# Side chains at the interface of a minibinder and ribosomal protein uL10

The target is large ribosomal subunit protein uL10 from Bifidobacterium longum: MKRPEKEAVVAQLTEEFRNADAVYLTEYRGLTVPQISDLREKLGRDTSYTVAKNTLARIAAKEAGIEGLDEILSGPTAITFVKGDFIEAAKVIRDFAKDNKALVIKGAAADGTVYDAEGAKKLADLKSRPQLLAEFAGDIKASMAKAAYLFNALPTKAVRTIDALREKQEKAA

The starting design is a minibinder of 71 residues: NPTIDKFKSLIQELEDTEDEDDEEALEDQREDAIVLSFNYLGENVYDEVASMSRKELKAFLEAKLAALEAQ

The predicted pose of the binder on its target:
Amino acid sequence: MKRPEKEAVVAQLTEEFRNADAVYLTEYRGLTVPQISDLREKLGRDTSYTVAKNTLARIAAKEAGIEGLDEILSGPTAITFVKGDFIEAAKVIRDFAKDNKALVIKGAAADGTVYDAEGAKKLADLKSRPQLLAEFAGDIKASMAKAAYLFNALPTKAVRTIDALREKQEKAA
Amino acid sequence: NPTIDKFKSLIQELEDTEDEDDEEALEDQREDAIVLSFNYLGENVYDEVASMSRKELKAFLEAKLAALEAQ
């Protein structure tokens, strides 16, 4: 791939990272054509399941403001750019991985937070984001309890950002 | 057809590579083939392509192109 083509791919991937409500990272090695087709159908038409060169994807993620994906973007990694309810997408991916061992969950990124494999699996256990938003909009007094729930549902946001910065400083030392 | 154009461009890139022993260029071109096959054909060719020689990779891409053009 020539340099202008690489720059165009990075620009396209950066836009996809910026426009996604969440990003899932999975190993796709060993998936068959019917399995890939089935997964794409279950994810829906607004969510893409795509592969990119890891070096270009790392650049694009950083340009989109997502730190901490470098180690996850290694080997045969596919990227799910979720548009819409990312908790439902998380359930689809988790359930698909149970039935199709070739699909391995490696991590996720949502709301500027990067999750490891275990954190990415736990996103499927959260209450649906549209359902949470509808309940929030319906009662201001109840919104304080639901805000606390949302903070508990994403408890690693600040901690993972701090851990990523600490890890870089330790590596440089 | 944009998909056909992408496969043609990659085949041309292989043909334009003057140093047949350039392993870095070959690895880059293998990755390109994997990405194109996955994203545009829904095909997982990672294990098949990862060990291909330059000659094998060119033949693989030509076969994909011929199948696309026959549609």

The site includes the target's N-terminal Met1 and nearby Lys6, the stretch from Tyr49 to Lys53, and a loop and helix running from Tyr28 to Arg40. The binder meets it mainly with helix 2, the following loop and the start of helix 3. All structures and effects described here are computed predictions, not measurements, and real binding may differ.

## Trial 1

Q: Suppose Asp28Leu and Gly42Leu are both present. Is the starting design predicted to become a poorer binder?

A: Yes, a far poorer one. Binder Asp28, in helix 2, forms salt bridges with target Lys6 and Lys53 and a hydrogen bond to the Met1 backbone, none of which a leucine side chain can make. Binder Gly42, in a loop, grazes target Val33, Ile36 and Arg40. The variant cannot be placed reliably, and either lost charge or a crowded loop could be responsible. The starting design remains the running best.

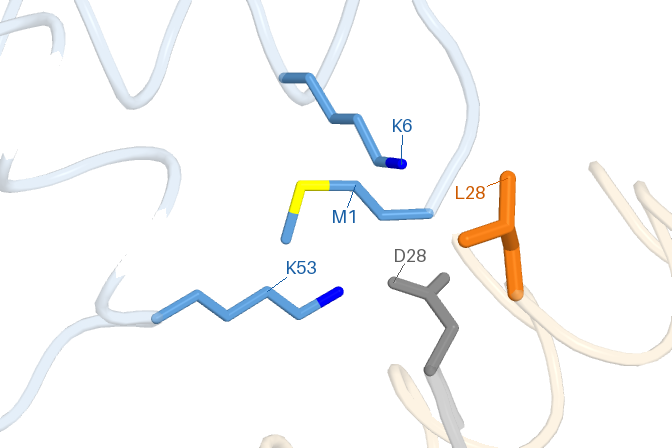
Asp28Leu laid onto the earlier pose beside target Met1, Lys6 and Lys53, with the old side chain gray, the new one orange and target residues blue. These views use one predicted model apiece and draw its polar contacts as dashes; a bond that most other predictions lack is treated as absent in the text.

## Trial 2

Q: Is Asp19Asn an upgrade?

A: Yes, a predicted upgrade. This binder loop position has no steady contact with the target before or after, so contacts do not explain the gain. Removing a negative charge from a very acidic stretch may ease repulsion within the binder. Asn19 is carried forward.

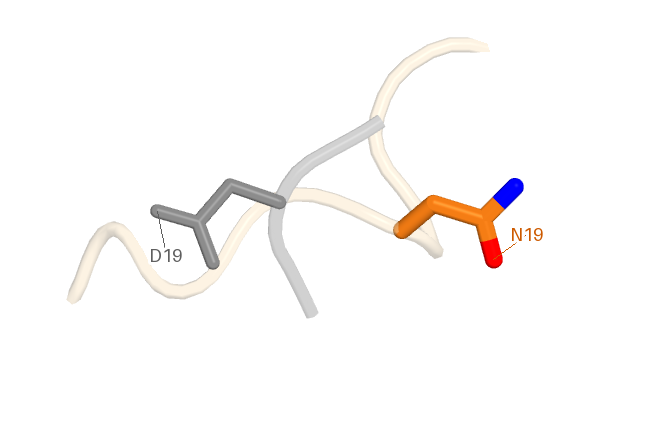
Asp19Asn, with no target residue near enough to be drawn.

## Trial 3

Q: What would you expect Asn39Ser to do to the strength of binding, if anything?

A: Probably weaken it, according to the prediction. Binder Asn39, in helix 2, rests against target Thr50 and hydrogen-bonds to the backbone of Val51. Serine only brushes Val51, and seems too short to make that bond. Elsewhere, binder Glu31 and Val35 gain contacts while binder Asp28 loses hydrogen bonds to target Met1 and Lys53. Asn39 stays.

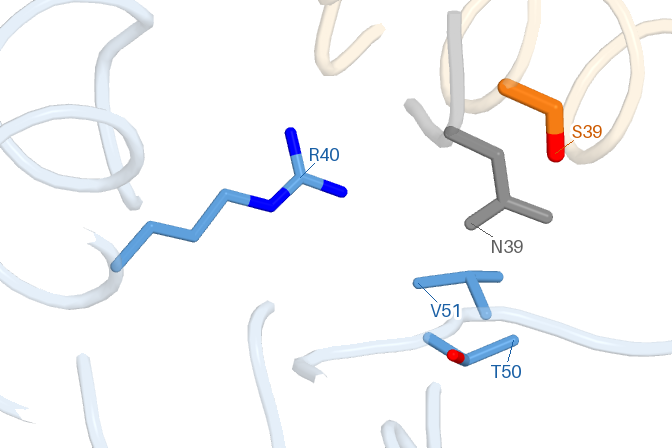
Asn39Ser beside target Arg40, Thr50 and Val51.

## Trial 4

Q: Does Phe38Trp confer improved recognition of the target?

A: No, predicted recognition worsens greatly. Binder Phe38, in helix 2, nestles among target Tyr28, Ile36, Tyr49, Thr50 and Val51, and its backbone hydrogen-bonds to Arg40. Tryptophan reaches target Leu31 but loses Tyr49, Thr50 and the Arg40 bond. Its larger double ring apparently cannot settle into the same pocket, and the replacement is dropped.

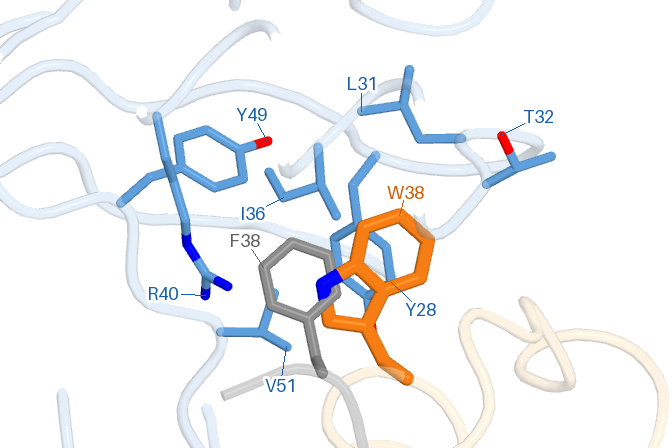
Phe38Trp among target Tyr28, Leu31, Ile36, Arg40, Tyr49 and Val51.

## Trial 5

Q: Does Ile34Asn leave the target bound more firmly than the running best does?

A: Yes, more firmly, as modelled. Binder Ile34, in helix 2, makes only glancing contact with target Tyr28, whereas asparagine hydrogen-bonds to it. A tyrosine offers a polar hydroxyl as well as a ring, and giving it a polar partner plausibly explains the gain. This comes even though binder Asp28 loses its salt bridge to target Lys6 and its backbone bond to Lys53. Asn34 joins the running best.

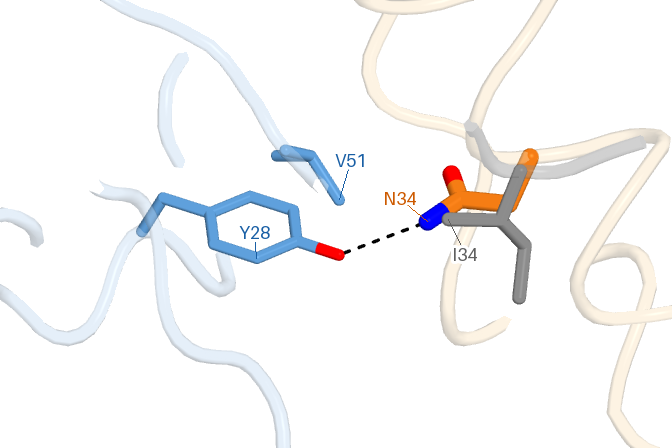
Ile34Asn beside target Tyr28 and Val51.

## Trial 6

Q: True or false: relative to the running best, Asn39Thr would favor binding to the target.

A: False; it is predicted to disfavor binding strongly. Like serine, threonine gives up the packing against target Thr50 and the bond to the Val51 backbone. It is short and also branched next to the backbone, which tends to suit helices poorly. Contacts gained elsewhere, including a restored salt bridge from binder Asp28 to target Lys6, do not compensate. The running best is unchanged.

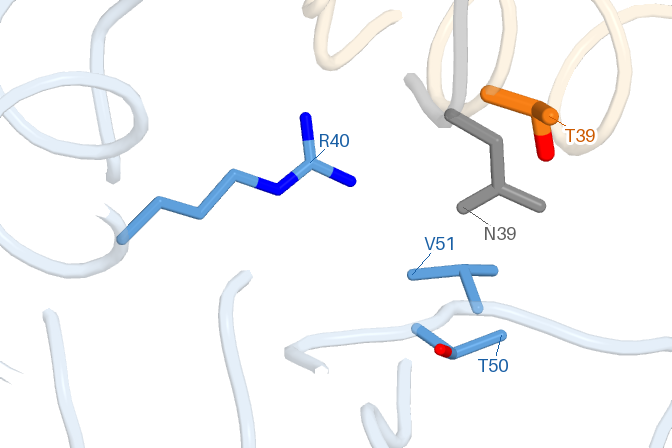
Asn39Thr near target Arg40, Thr50 and Val51.

## Trial 7

Q: Suppose Asn39Phe is present. Would the design become a poorer binder of the target?

A: Yes, a much poorer one in the prediction. No dependable arrangement of the complex emerges, so the new contacts are unknown. Phenylalanine has the reach that serine and threonine lack, but its ring cannot replace the hydrogen bond to the backbone of target Val51, and it may be too bulky beside Thr50. Asn39 is retained.

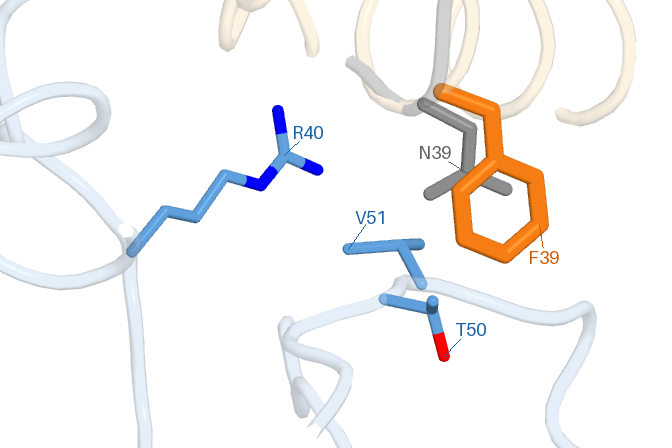
Asn39Phe laid onto the earlier pose, with target Arg40, Thr50 and Val51.

## Trial 8

Q: Is Asn39Pro an upgrade?

A: No, a large predicted downgrade. Again the binder cannot be positioned with confidence. Proline removes the amide that bonds to target Val51, and it lacks the backbone NH used within a helix, so it may also distort helix 2. The loss of the side-chain amide is common to serine, threonine, phenylalanine and proline, which suggests that it matters. The replacement is discarded.

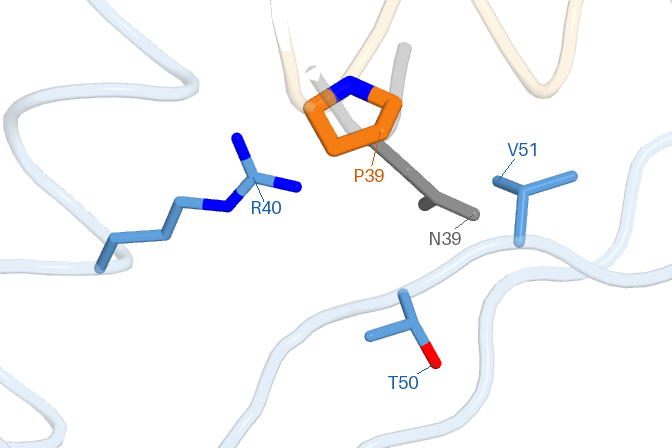
Asn39Pro overlaid on the earlier pose, next to target Arg40, Thr50 and Val51.

## Trial 9

Q: What would you expect Asp16Asn and Asn44Ser together to do to the strength of binding?

A: Probably nothing; the prediction is about the same. Binder position 16, in helix 1, has no steady target contact in either form. Binder Asn44, in a loop, hydrogen-bonds to the backbones of target Tyr28 and Leu31, while serine keeps only the packing against Tyr28. Binder Tyr46 also loses touch with Tyr28, and binder Asp28 regains target Lys6. The loop's bonds may be dispensable, or the changes may offset each other. Neither replacement is kept.

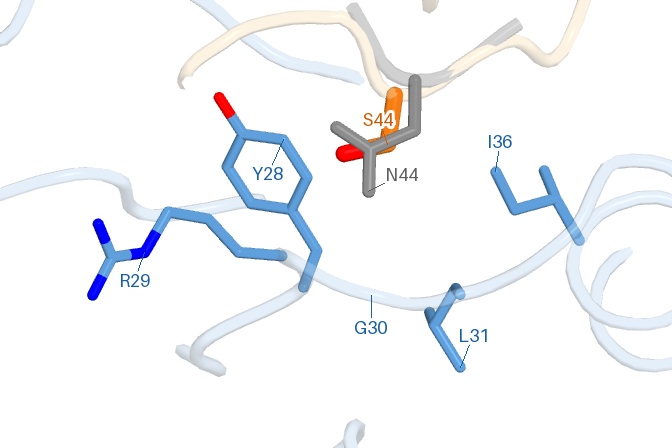
Asn44Ser beside target Tyr28, Arg29, Gly30, Leu31 and Ile36.

## Trial 10

Q: Does Asp16Glu improve recognition of the target?

A: No; predicted recognition is essentially unaffected. The longer glutamate forms a salt bridge with target Lys2, where aspartate has no lasting contact. Exposed charge pairs often yield little because water already solvates both partners, which may be the case here. Asp16 stays.

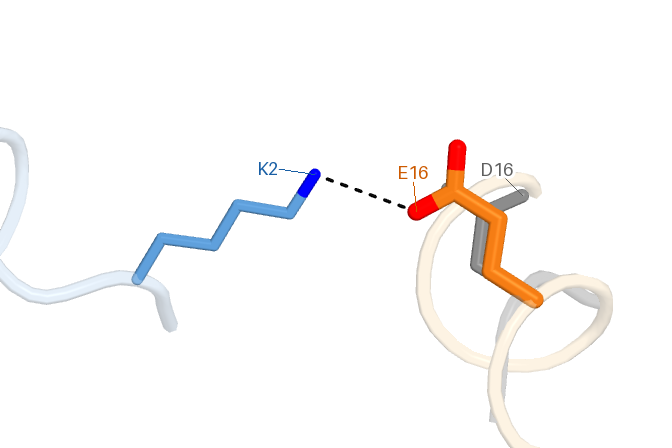
Asp16Glu with target Lys2.

## Trial 11

Q: Is the target held more firmly with Phe38Leu than by the running best?

A: No, far less firmly, as computed. Leucine still touches target Tyr28 and Val51 but loses Ile36, Tyr49, Thr50 and the backbone bond to Arg40. Binder Asn39 and Tyr46 lose some packing too. Being hydrophobic is apparently not enough: leucine seems to underfill a pocket for which tryptophan seems too large. Phe38 is retained.

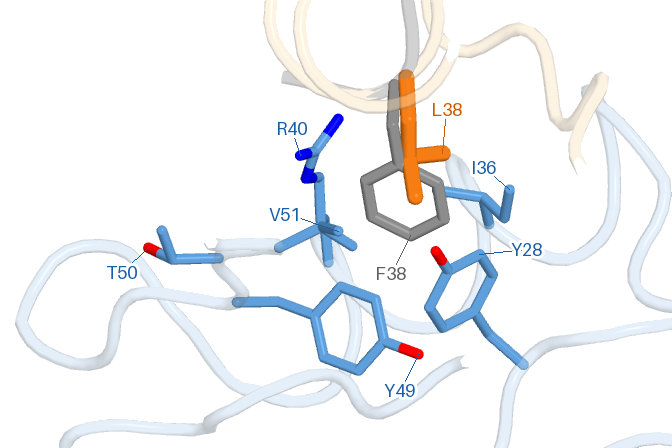
Phe38Leu among target Tyr28, Ile36, Arg40, Tyr49, Thr50 and Val51.

## Trial 12

Q: True or false: relative to the running best, Val45Pro with Ala50Arg would favor binding.

A: True, by the prediction. Binder position 45 lies in the loop before helix 3 and position 50 within that helix. Neither has steady target contact before or after, so the contacts offer no explanation. Proline might stiffen the loop, and arginine might temper the binder's negative charge, but their effects cannot be separated. Both are carried forward.

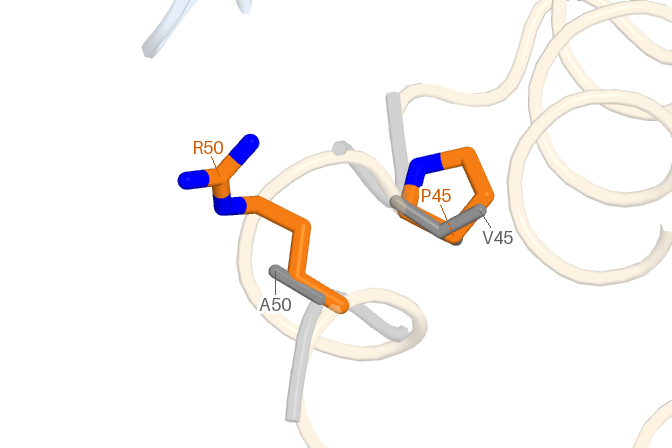
Val45Pro and Ala50Arg, with no target residue close enough to appear.

## Trial 13

Q: Suppose Asn34Phe is present. Would this make a poorer binder?

A: Yes, it is expected to be poorer. Phenylalanine trades the hydrogen bond to target Tyr28 for packing against Tyr28 and Val51. Meanwhile binder Phe38 loses its packing against target Arg40 and Thr50, so the new ring may nudge its neighbor out of place. Asparagine outperforms both isoleucine and phenylalanine here, pointing to a preference for a compact polar group. Asn34 stays.

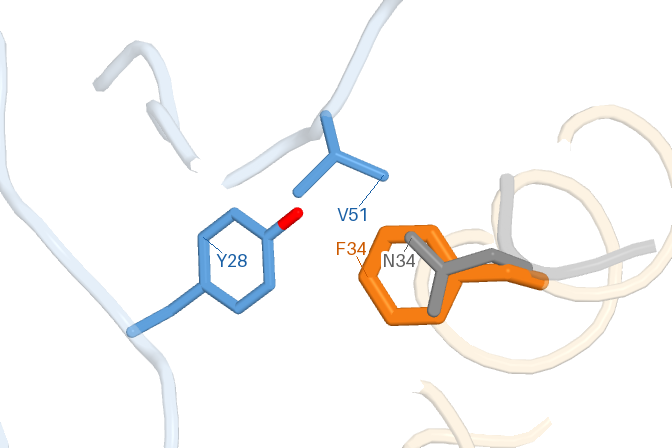
Asn34Phe next to target Tyr28 and Val51.

## Trial 14

Q: Is Phe38Arg an upgrade?

A: No, a steep predicted downgrade. The variant has no trustworthy placement from which to read contacts. Arginine would bring a flexible, charged chain into the largely nonpolar pocket formed by target Tyr28, Ile36, Tyr49 and Val51, close to the like charge of Arg40. That mismatch is the likely cause, and Phe38 remains.

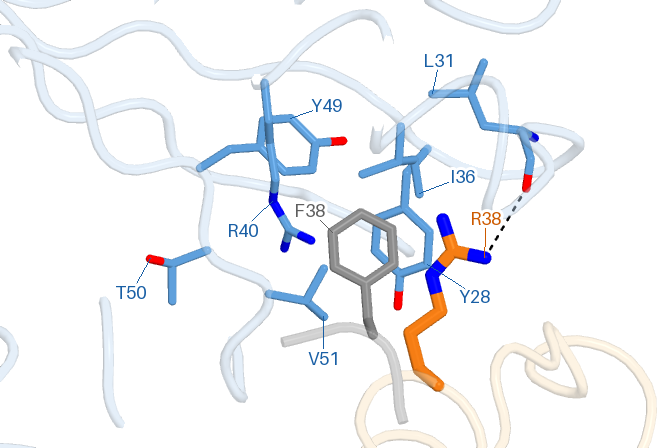
Phe38Arg laid onto the earlier pose among target Tyr28, Leu31, Ile36, Arg40, Tyr49, Thr50 and Val51.

## Trial 15

Q: What, if anything, would you expect Glu13Asp to do to binding strength?

A: Probably nothing, going by the prediction. Binder Glu13, in helix 1, hydrogen-bonds to the backbone of target Met1 but sits near the like charge of target Glu5. Aspartate keeps the bond, avoids Glu5 and pairs with target Lys2. The charges look better matched, yet as at position 16, a salt bridge to Lys2 brings no clear benefit. Glu13 stays.

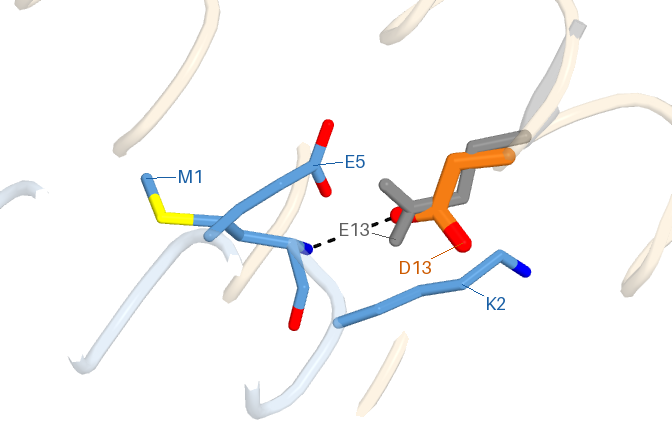
Glu13Asp beside target Met1, Lys2 and Glu5.

## Trial 16

Q: Does Tyr46Phe confer improved recognition of the target?

A: No; modelled recognition is about the same. Binder Tyr46, in helix 3, lies against target Tyr28, Arg29 and Pro76. Phenylalanine keeps Arg29 and Pro76 and loses Tyr28, suggesting that the ring does the useful work and the hydroxyl adds little. The running best keeps Tyr46.

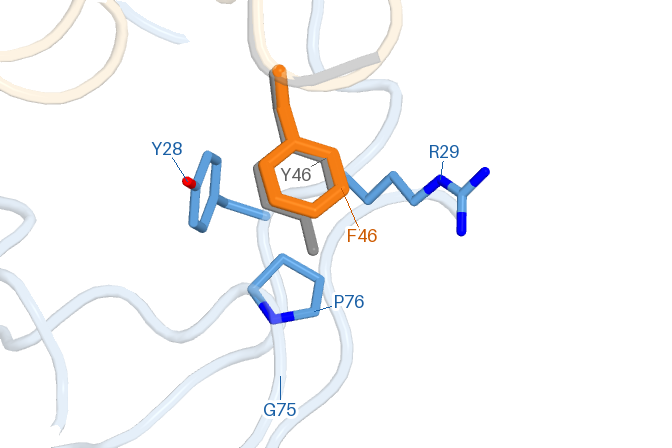
Tyr46Phe with target Tyr28, Arg29, Gly75 and Pro76.

## The final design and what the target wants

The overall best carries Asp19Asn, Ile34Asn, Val45Pro and Ala50Arg, and is predicted to bind far better than the start, with a confidently modelled interface: NPTIDKFKSLIQELEDTENEDDEEALEDQREDANVLSFNYLGENPYDEVRSMSRKELKAFLEAKLAALEAQ

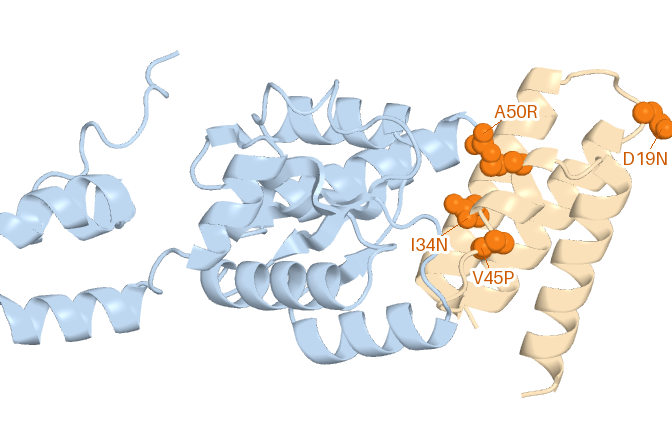
The whole final complex, with the target pale blue, the binder pale orange and the side chains that differ from the start as orange spheres.

The predictions favor an interface centered on binder helix 2. Position 38 calls for phenylalanine, fitted among target Tyr28, Ile36, Arg40 and Tyr49 through Val51. Position 39 calls for asparagine to bond to the backbone of target Val51, and position 34 does best with asparagine bonding to target Tyr28.

Around this center, binder Asp28 and Asp32 meet target Met1 and Lys53, binder Val35 covers target Val51 and Ala52, and binder Asp47 pairs with target Arg29, though none is tested alone. Binder position 13 accepts either acid and position 46 either tyrosine or phenylalanine. Away from the interface, the predictions favor Asn19 and the combination of Pro45 and Arg50.

They argue against larger, smaller or charged substitutes at 38, losing the amide at 39, bulky hydrophobic groups at 34, and leucines at 28 and 42 together. Added salt bridges to target Lys2 bring no evident gain in predicted binding.